Side-chain chemistry at a nanobody interface with very short patch repair endonuclease

The site considered here, on bacterial very short patch repair endonuclease, poses a mixed chemical problem. Its helices and loops place nonpolar side chains close to glutamines and basic residues, so a binder must cover greasy surface while compensating any polar groups it takes out of water. A nanobody is edited against this site, each round starting from the running best. All structures and changes in binding come from computational assessment of predicted interfaces, and none is measured.

Target sequence: MDVHSEKTRSFNMSQIKSKNTKPEEMVRKYLFKQGFRYRKNVKTLPGCPDIVLKKHSTVIFVNGCFWHVHEGCSLFKWPDSNKEFWERKLLGNRNRDRENIEKLKKMNWNVIIVWECELKKKTREKRLLHLCQEILIKKDE

Starting nanobody: QVQLQESGGGLVQAGGSLRLSCAVSGITVSKALMYWYRQAPGKQRELVAIILISGNTNYADSAKGRFTISRDNTKNTVYLQMDNLKPEDTAVYYCNAHDEVGDYWGQGTQVTVSS

Modelled complex:
């Protein structure tokens, strides 16, 4: 996707769609079906987590692989054009993500990242089953 | 009005078994997340087992392979079968239900495992 002068419009559309995206709704629907109840898009928490499970002291981010710099993933590739712009933008996002995660951990939240690539049809079921385990049995990290 | 009543606790020798029951009224166990927690003296309350609406179960590492959560929808009751009990399993065990309205707790049942 060319994001230059289409950039402002594409960026605005991307910002609008960064909430309640299809991957986000997939995760929310699965958790609701399992009996979890949660708040979504809580703006008072660092990073506005997509899903907040207060009973389990857990927040979940459902991240797009490009926007959040999921390196090593087939859905992420550094843009070939406007490298300086994209490098600044994407690394800025990654740094902000790291800062938000650290803030949430200091507030004693268990922080889970679900990447959009993990929700592809082949791996979706396994990832969502594992997500339930991560919510219920917190890991040391 | 939601009520949870645990029973089945008691004194048991290490290696023994107990089955805890949680009789539930005011909500349907098959339509809520049902949990077992425990709290040992001087320790924080910890999750032991959960049964999801789907029937899938999850266990704390300390309980895996020894404890089994189940439910009987006709009796609206949740169970925790505890096998190969160890002294470190000594605690008050609590039944817990969570839904859109609230977070409901039983009064607890004491389990004591002697060596």

Numbering is sequential along each chain and follows no antibody scheme. Initially, the binder's CDR1 lies against target Gly35, Phe36, Lys55 and His56, its CDR2 reaches from target Gln34 to Leu136, and its CDR3 meets target Arg37 and Lys55.

Round 1. Leu33Ile/Val101Tyr is predicted to be beneficial and becomes the running best. In CDR1, Ile33 rests against target Gly35 and Phe36 as leucine does, while CDR3 position 101 makes no lasting contact with either side chain. The contacts do not explain the gain, and neither edit can be credited alone.

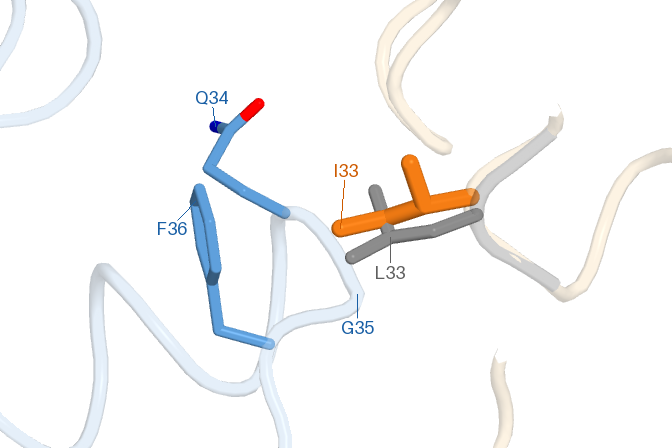
Leu33Ile beside target Gln34, Gly35 and Phe36, with the old side chain gray, the new one orange and target residues blue. The close-ups each come from a single predicted structure, whose polar contacts are dashed; the text goes by what most predictions agree on, which may be fewer bonds.

Round 2. Glu100Tyr is expected to reduce affinity sharply and is discarded. The CDR3 glutamate lies along target Arg37 and forms a salt bridge with it, whereas the variant cannot be placed reliably on the target. Loss of the charge pair is a plausible cause.

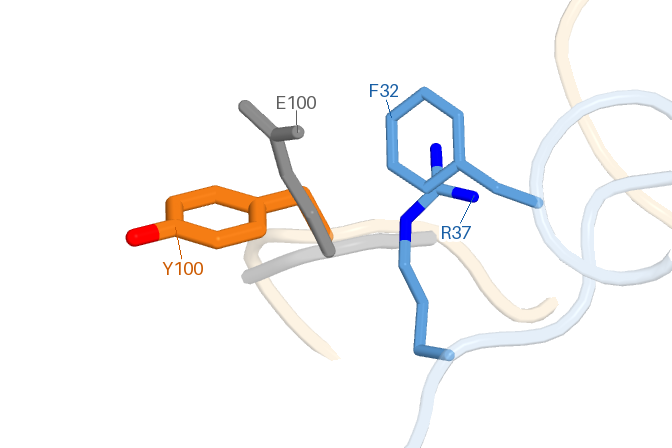
Glu100Tyr with target Phe32 and Arg37.

Round 3. Ile33Phe/Tyr59Val underperforms badly in silico and is dropped. Binder Ile33 sits on target Gly35 and Phe36, and CDR2 Tyr59 only grazes target Ile137; the variant has no dependable binding geometry. A phenyl ring may be too bulky so near the target backbone, although Tyr59Val could also contribute.

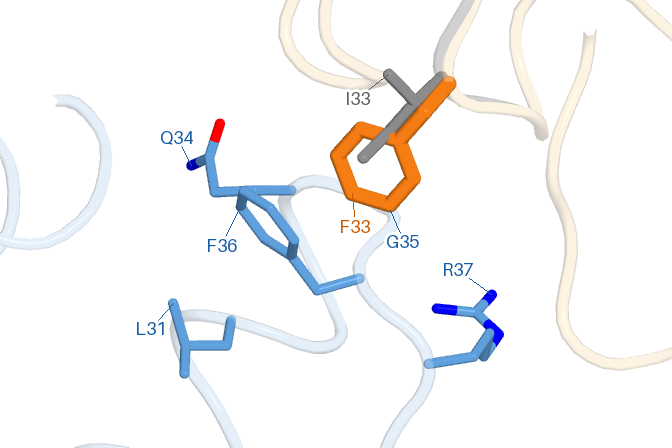
Ile33Phe overlaid on the earlier pose, near target Gln34, Gly35 and Phe36.

Round 4. Asn58Leu is predicted to be strongly deleterious and is not kept. In CDR2, Asn58 touches target Leu136, but with leucine the modelled complex becomes uncertain. Added hydrophobicity alone seems insufficient here, even beside a nonpolar neighbour.

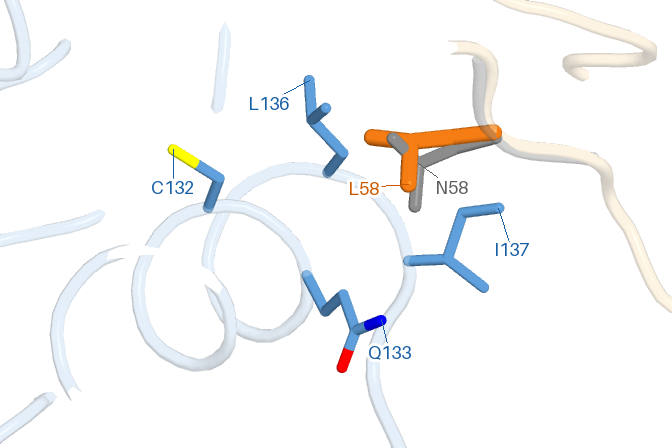
Asn58Leu overlaid on the earlier pose, near target Cys132, Gln133, Leu136 and Ile137.

Round 5. Ile53Val is expected to enhance affinity and is carried forward. This CDR2 residue keeps its backbone-to-backbone hydrogen bond with target Gln34 and its packing against Gln34 and Gly35, so the extra methyl group of isoleucine appears dispensable. Binder Asn58 also gains contact with target Ile137, perhaps through a small settling of the loop.

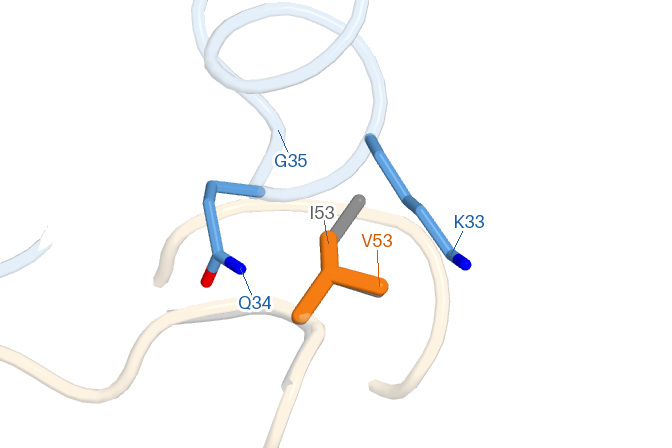
Ile53Val with target Lys33, Gln34 and Gly35.

Round 6. Tyr35His/Asn58Lys is expected to be a much weaker binder and is set aside. In the running best, CDR1 Tyr35 lies against target Lys55 and His56 and hydrogen-bonds to the latter, while binder Asn58 meets target Ile137. The variant's placement is unresolved. Histidine may be too short to keep the bond, and lysine brings charge to a nonpolar patch, but these effects cannot be separated.

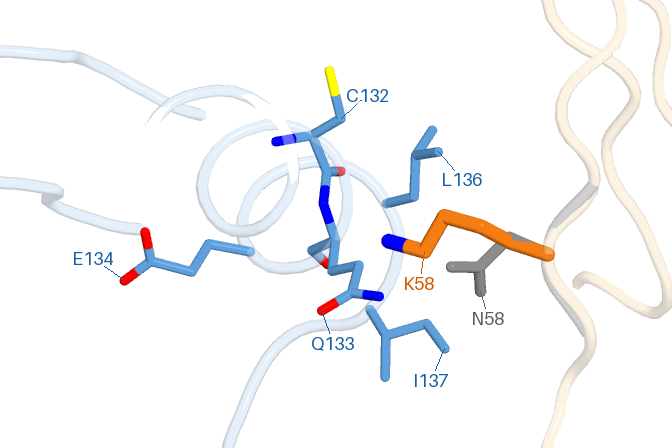
Asn58Lys overlaid on the earlier pose, near target Gln133, Leu136 and Ile137.

Round 7. Ser54Lys/His98Tyr underperforms the running best in silico and is not adopted. In CDR2, the hydrogen bond from Ser54 to target Gln34 gives way to simple packing by lysine. In CDR3, Tyr98 leans on target Lys55 as histidine does. The lost bond is the more visible cost, though it is not tested alone.

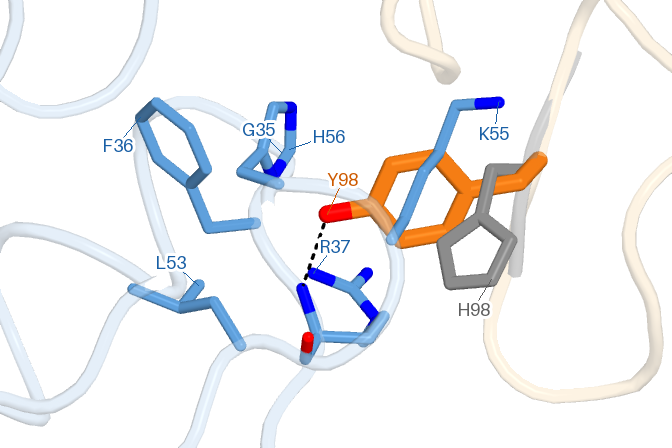
His98Tyr with target Arg37, Lys55 and His56.

Round 8. Asn58Gly/Tyr59Gly is expected to hurt considerably and is rejected. Binder position 58 gives up its packing on target Ile137 and merely brushes Gln133 and Leu136, while position 59 loses its faint contact with Ile137. Adjacent glycines remove surface and probably loosen this part of CDR2.

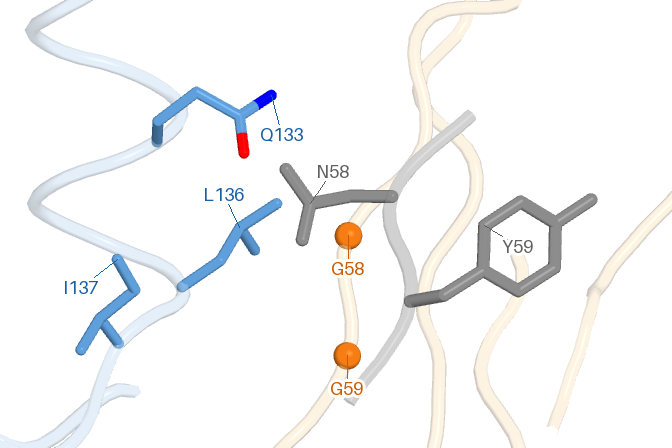
Asn58Gly/Tyr59Gly with target Gln133, Leu136 and Ile137.

Round 9. Glu100Tyr, now made on the design carrying Val53, is again predicted to be highly deleterious and is discarded. Glutamate's packing and salt bridge with target Arg37 give way to an ill-defined complex, supporting the inference that a neutral ring cannot replace this carboxylate.

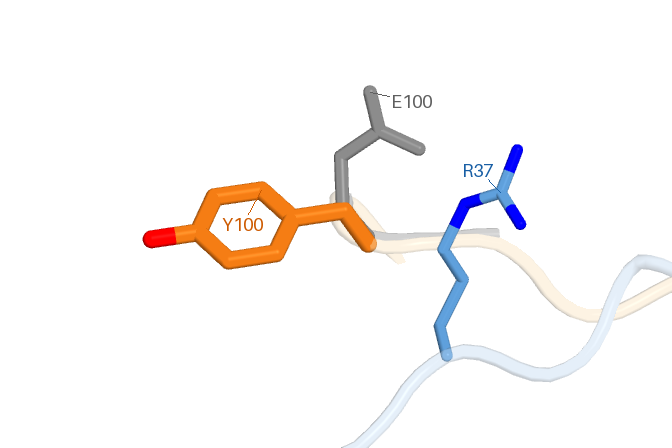
Glu100Tyr beside target Arg37.

Round 10. Tyr35Phe is expected to reduce affinity greatly, so tyrosine stays. Phenylalanine retains the ring that lies against target Lys55 and His56, yet no reliable pose emerges. Since only the hydroxyl is removed, its hydrogen bond to target His56 is probably important.

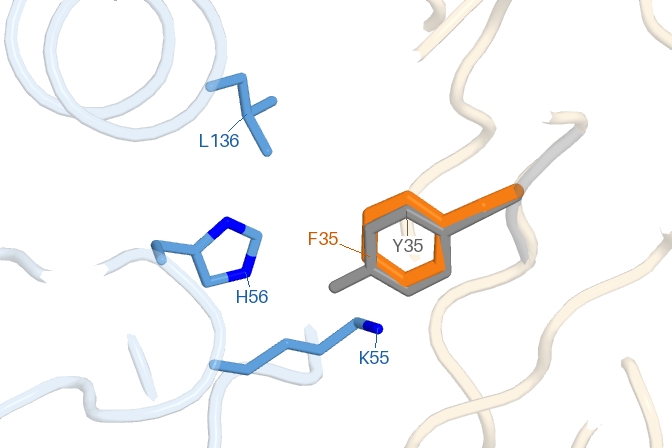
Tyr35Phe overlaid on the earlier pose, near target Lys55, His56 and Leu136.

Round 11. Asn96Tyr/Asp103Ala underperforms by a wide margin in silico and is dropped. Both original CDR3 residues engage target Lys55, Asn96 by a hydrogen bond and Asp103 by a salt bridge. The variant cannot be positioned with confidence, plausibly because the lysine's ammonium group loses both partners at once.

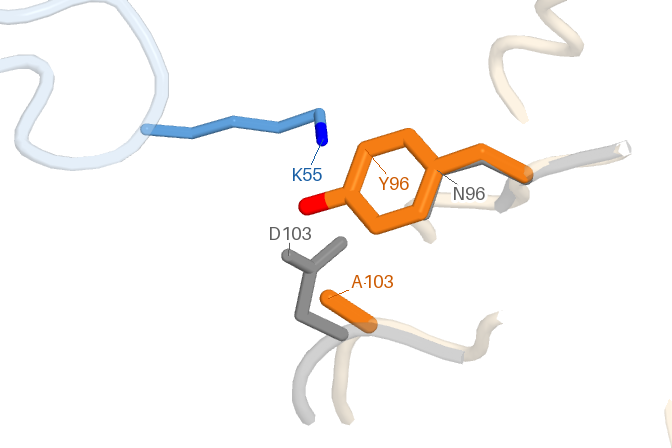
Asn96Tyr/Asp103Ala overlaid on the earlier pose, near target Lys55.

Round 12. Asn56Pro is expected to give a far weaker binder and is not kept. Either residue at this CDR2 position only skims target Leu129, and binder Asn58 even gains a hydrogen bond to target Gln133. The contacts do not account for the loss; proline may restrict the turn unfavorably.

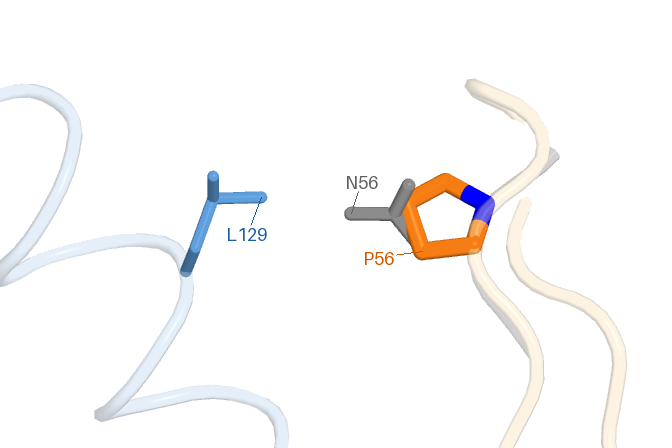
Asn56Pro beside target Leu129, with the old binder overlaid on the new pose.

Round 13. Ile50Met/Asn96Ala is predicted to be neutral, and the running best stands. CDR2 position 50 moves from target Leu136 to Gln133, and Ala96 lacks the hydrogen bond to target Lys55. The pose also shifts: binder Ile33 leaves target Gly35 for Cys132 and Leu136, and binder Tyr35 trades its Lys55 packing and His56 bond for target Leu136. New nonpolar contacts may offset the lost polar ones.

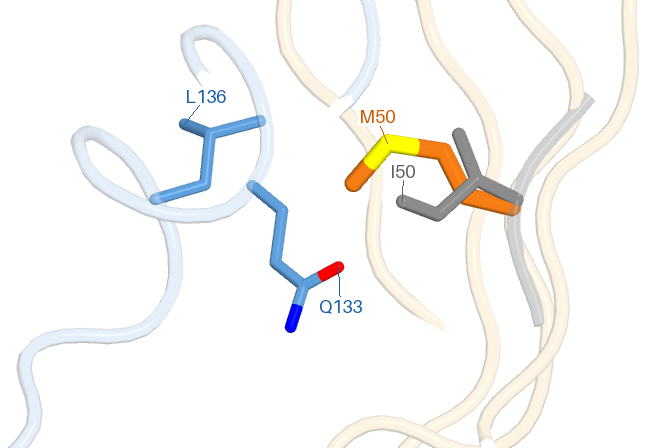
Ile50Met beside target Gln133 and Leu136, with the old binder overlaid on the new pose.

Round 14. Ile33Val/His98Asp is expected to hurt severely and is rejected. Binder Ile33 covers target Gly35 and Phe36, and His98 rests on target Lys55, but the variant has no trustworthy arrangement. Both replacements are smaller, and a negative charge near the lysine apparently fails to compensate for any lost packing.

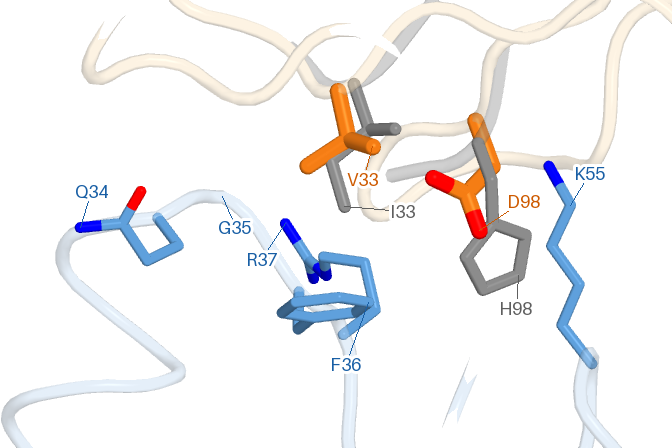
Ile33Val/His98Asp with target Gly35, Phe36, Arg37 and Lys55.

Round 15. Asn56His/Asp103Glu is predicted to be markedly deleterious and is set aside. The binder's new histidine lies more fully against target Leu129, and Glu103 keeps the salt bridge to target Lys55 while adding packing. Only the contact of binder Val53 with target Gly35 is lost, so the contacts explain so large a decline poorly.

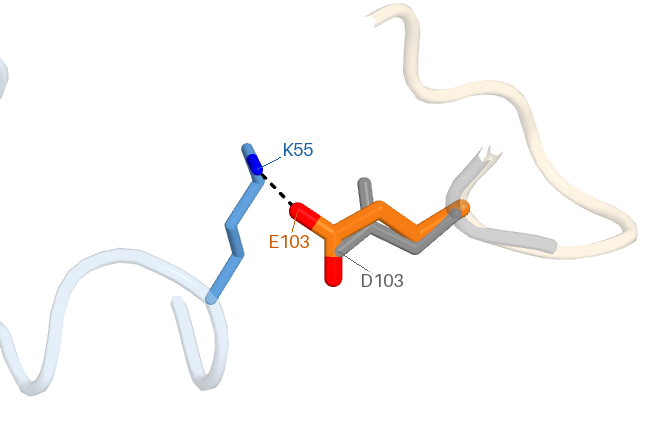
Asp103Glu beside target Lys55, with the old binder overlaid on the new pose.

Round 16. Asn58Phe/His98Tyr greatly outperforms the running best in silico and replaces it. Where Asn58 meets target Ile137, Phe58 spreads across target Cys132, Gln133 and Leu136. Tyr98 keeps histidine's contact with target Lys55, adds Arg37 and His56, and hydrogen-bonds to the Arg37 backbone. Binder Val53 and Glu100 lose packing on target Gly35 and Arg37, respectively. A flat ring may suit the helix better than branched leucine does, but Asn58Phe is not isolated, and round 7 shows that Tyr98 does not guarantee a gain.

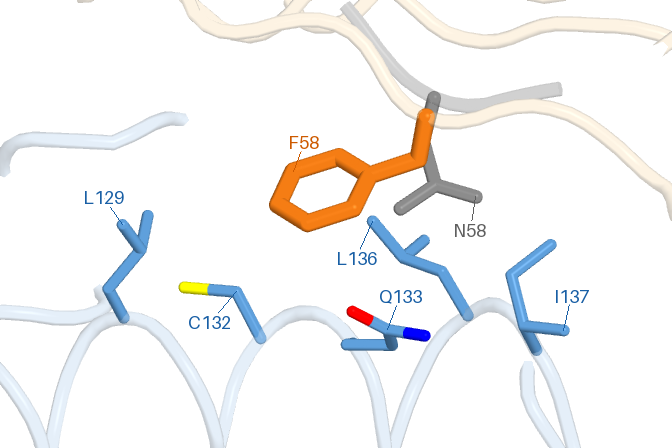
Asn58Phe with target Leu129, Cys132, Gln133, Leu136 and Ile137.

Round 17. Asn96Gly is expected to reduce affinity steeply and is discarded. The side chain that hydrogen-bonds to target Lys55 is removed, and the pose becomes uncertain. Because alanine also forfeits that bond in the neutral pair of round 13, glycine's flexibility or the different surrounding sequence may contribute.

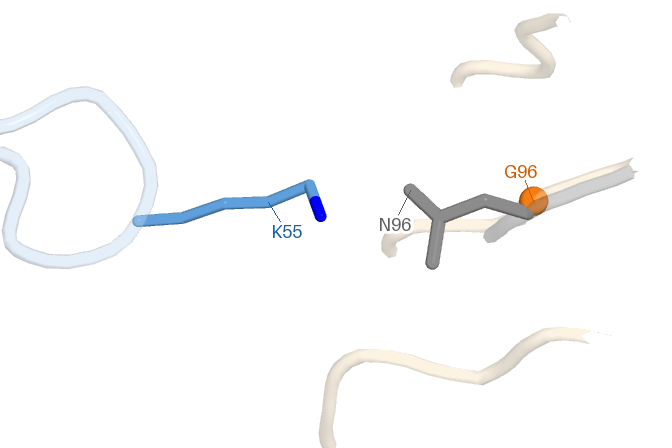
Asn96Gly overlaid on the earlier pose, near target Lys55.

Round 18. Tyr59Phe/Tyr98Glu is expected to be a weaker binder and is not adopted. Position 59 still only grazes target Ile137. Glu98 preserves the contacts with target Arg37 and Lys55, including the backbone bond, but replaces packing on His56 with a hydrogen bond. Binder Tyr35 and Asp103 gain packing on target Leu136 and Lys55, respectively, yet Glu100 loses its salt bridge to target Arg37, possibly through repulsion between nearby carboxylates.

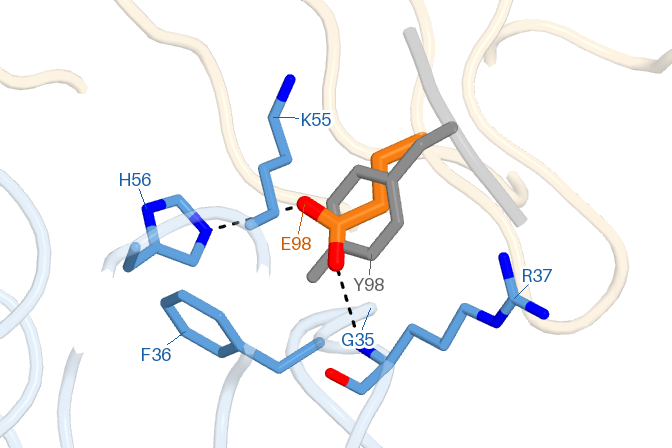
Tyr98Glu with target Arg37, Lys55 and His56.

The best design overall is that of round 16. It carries Leu33Ile/Ile53Val/Asn58Phe/His98Tyr/Val101Tyr and is expected to be a much stronger binder than the starting nanobody, with a confidently predicted interface.

Final sequence: QVQLQESGGGLVQAGGSLRLSCAVSGITVSKAIMYWYRQAPGKQRELVAIILVSGNTFYADSAKGRFTISRDNTKNTVYLQMDNLKPEDTAVYYCNAYDEYGDYWGQGTQVTVSS

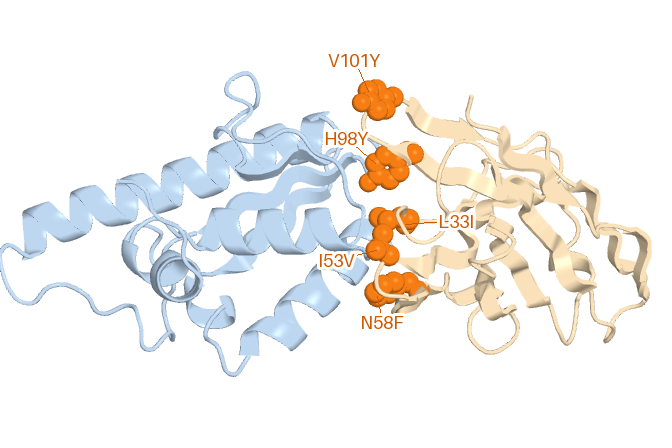
The final complex, with the target pale blue, the binder pale orange and side chains that differ from the start as orange spheres.

Against the target's basic loops, the predictions favor well-placed polar partners. Binder Glu100 pairs with target Arg37, Asn96 and Asp103 hold target Lys55, and the Tyr35 hydroxyl bonds to target His56, while Tyr98 lies against all three residues. Around target Gln34 to Phe36, they favor aliphatic side chains at binder positions 33, 52 and 53, with hydrogen bonds to Gln34 from the Val53 backbone and from Ser54. On the helix bearing target Leu136, they favor binder Ile50, Asn56 and Phe58, the last assessed only together with Tyr98.

The predictions disfavor removing the hydroxyl at binder position 35, replacing the acid at 100 with tyrosine, and introducing leucine at 58, proline at 56 or glycine at 96. Paired edits suggest, less certainly, avoiding a change of size at 33, lysine at 54 or 58, glycines at 58 and 59, and acids at 98. Overall, the modelled site favors added aromatic coverage that leaves its existing hydrogen bonds and salt bridges intact.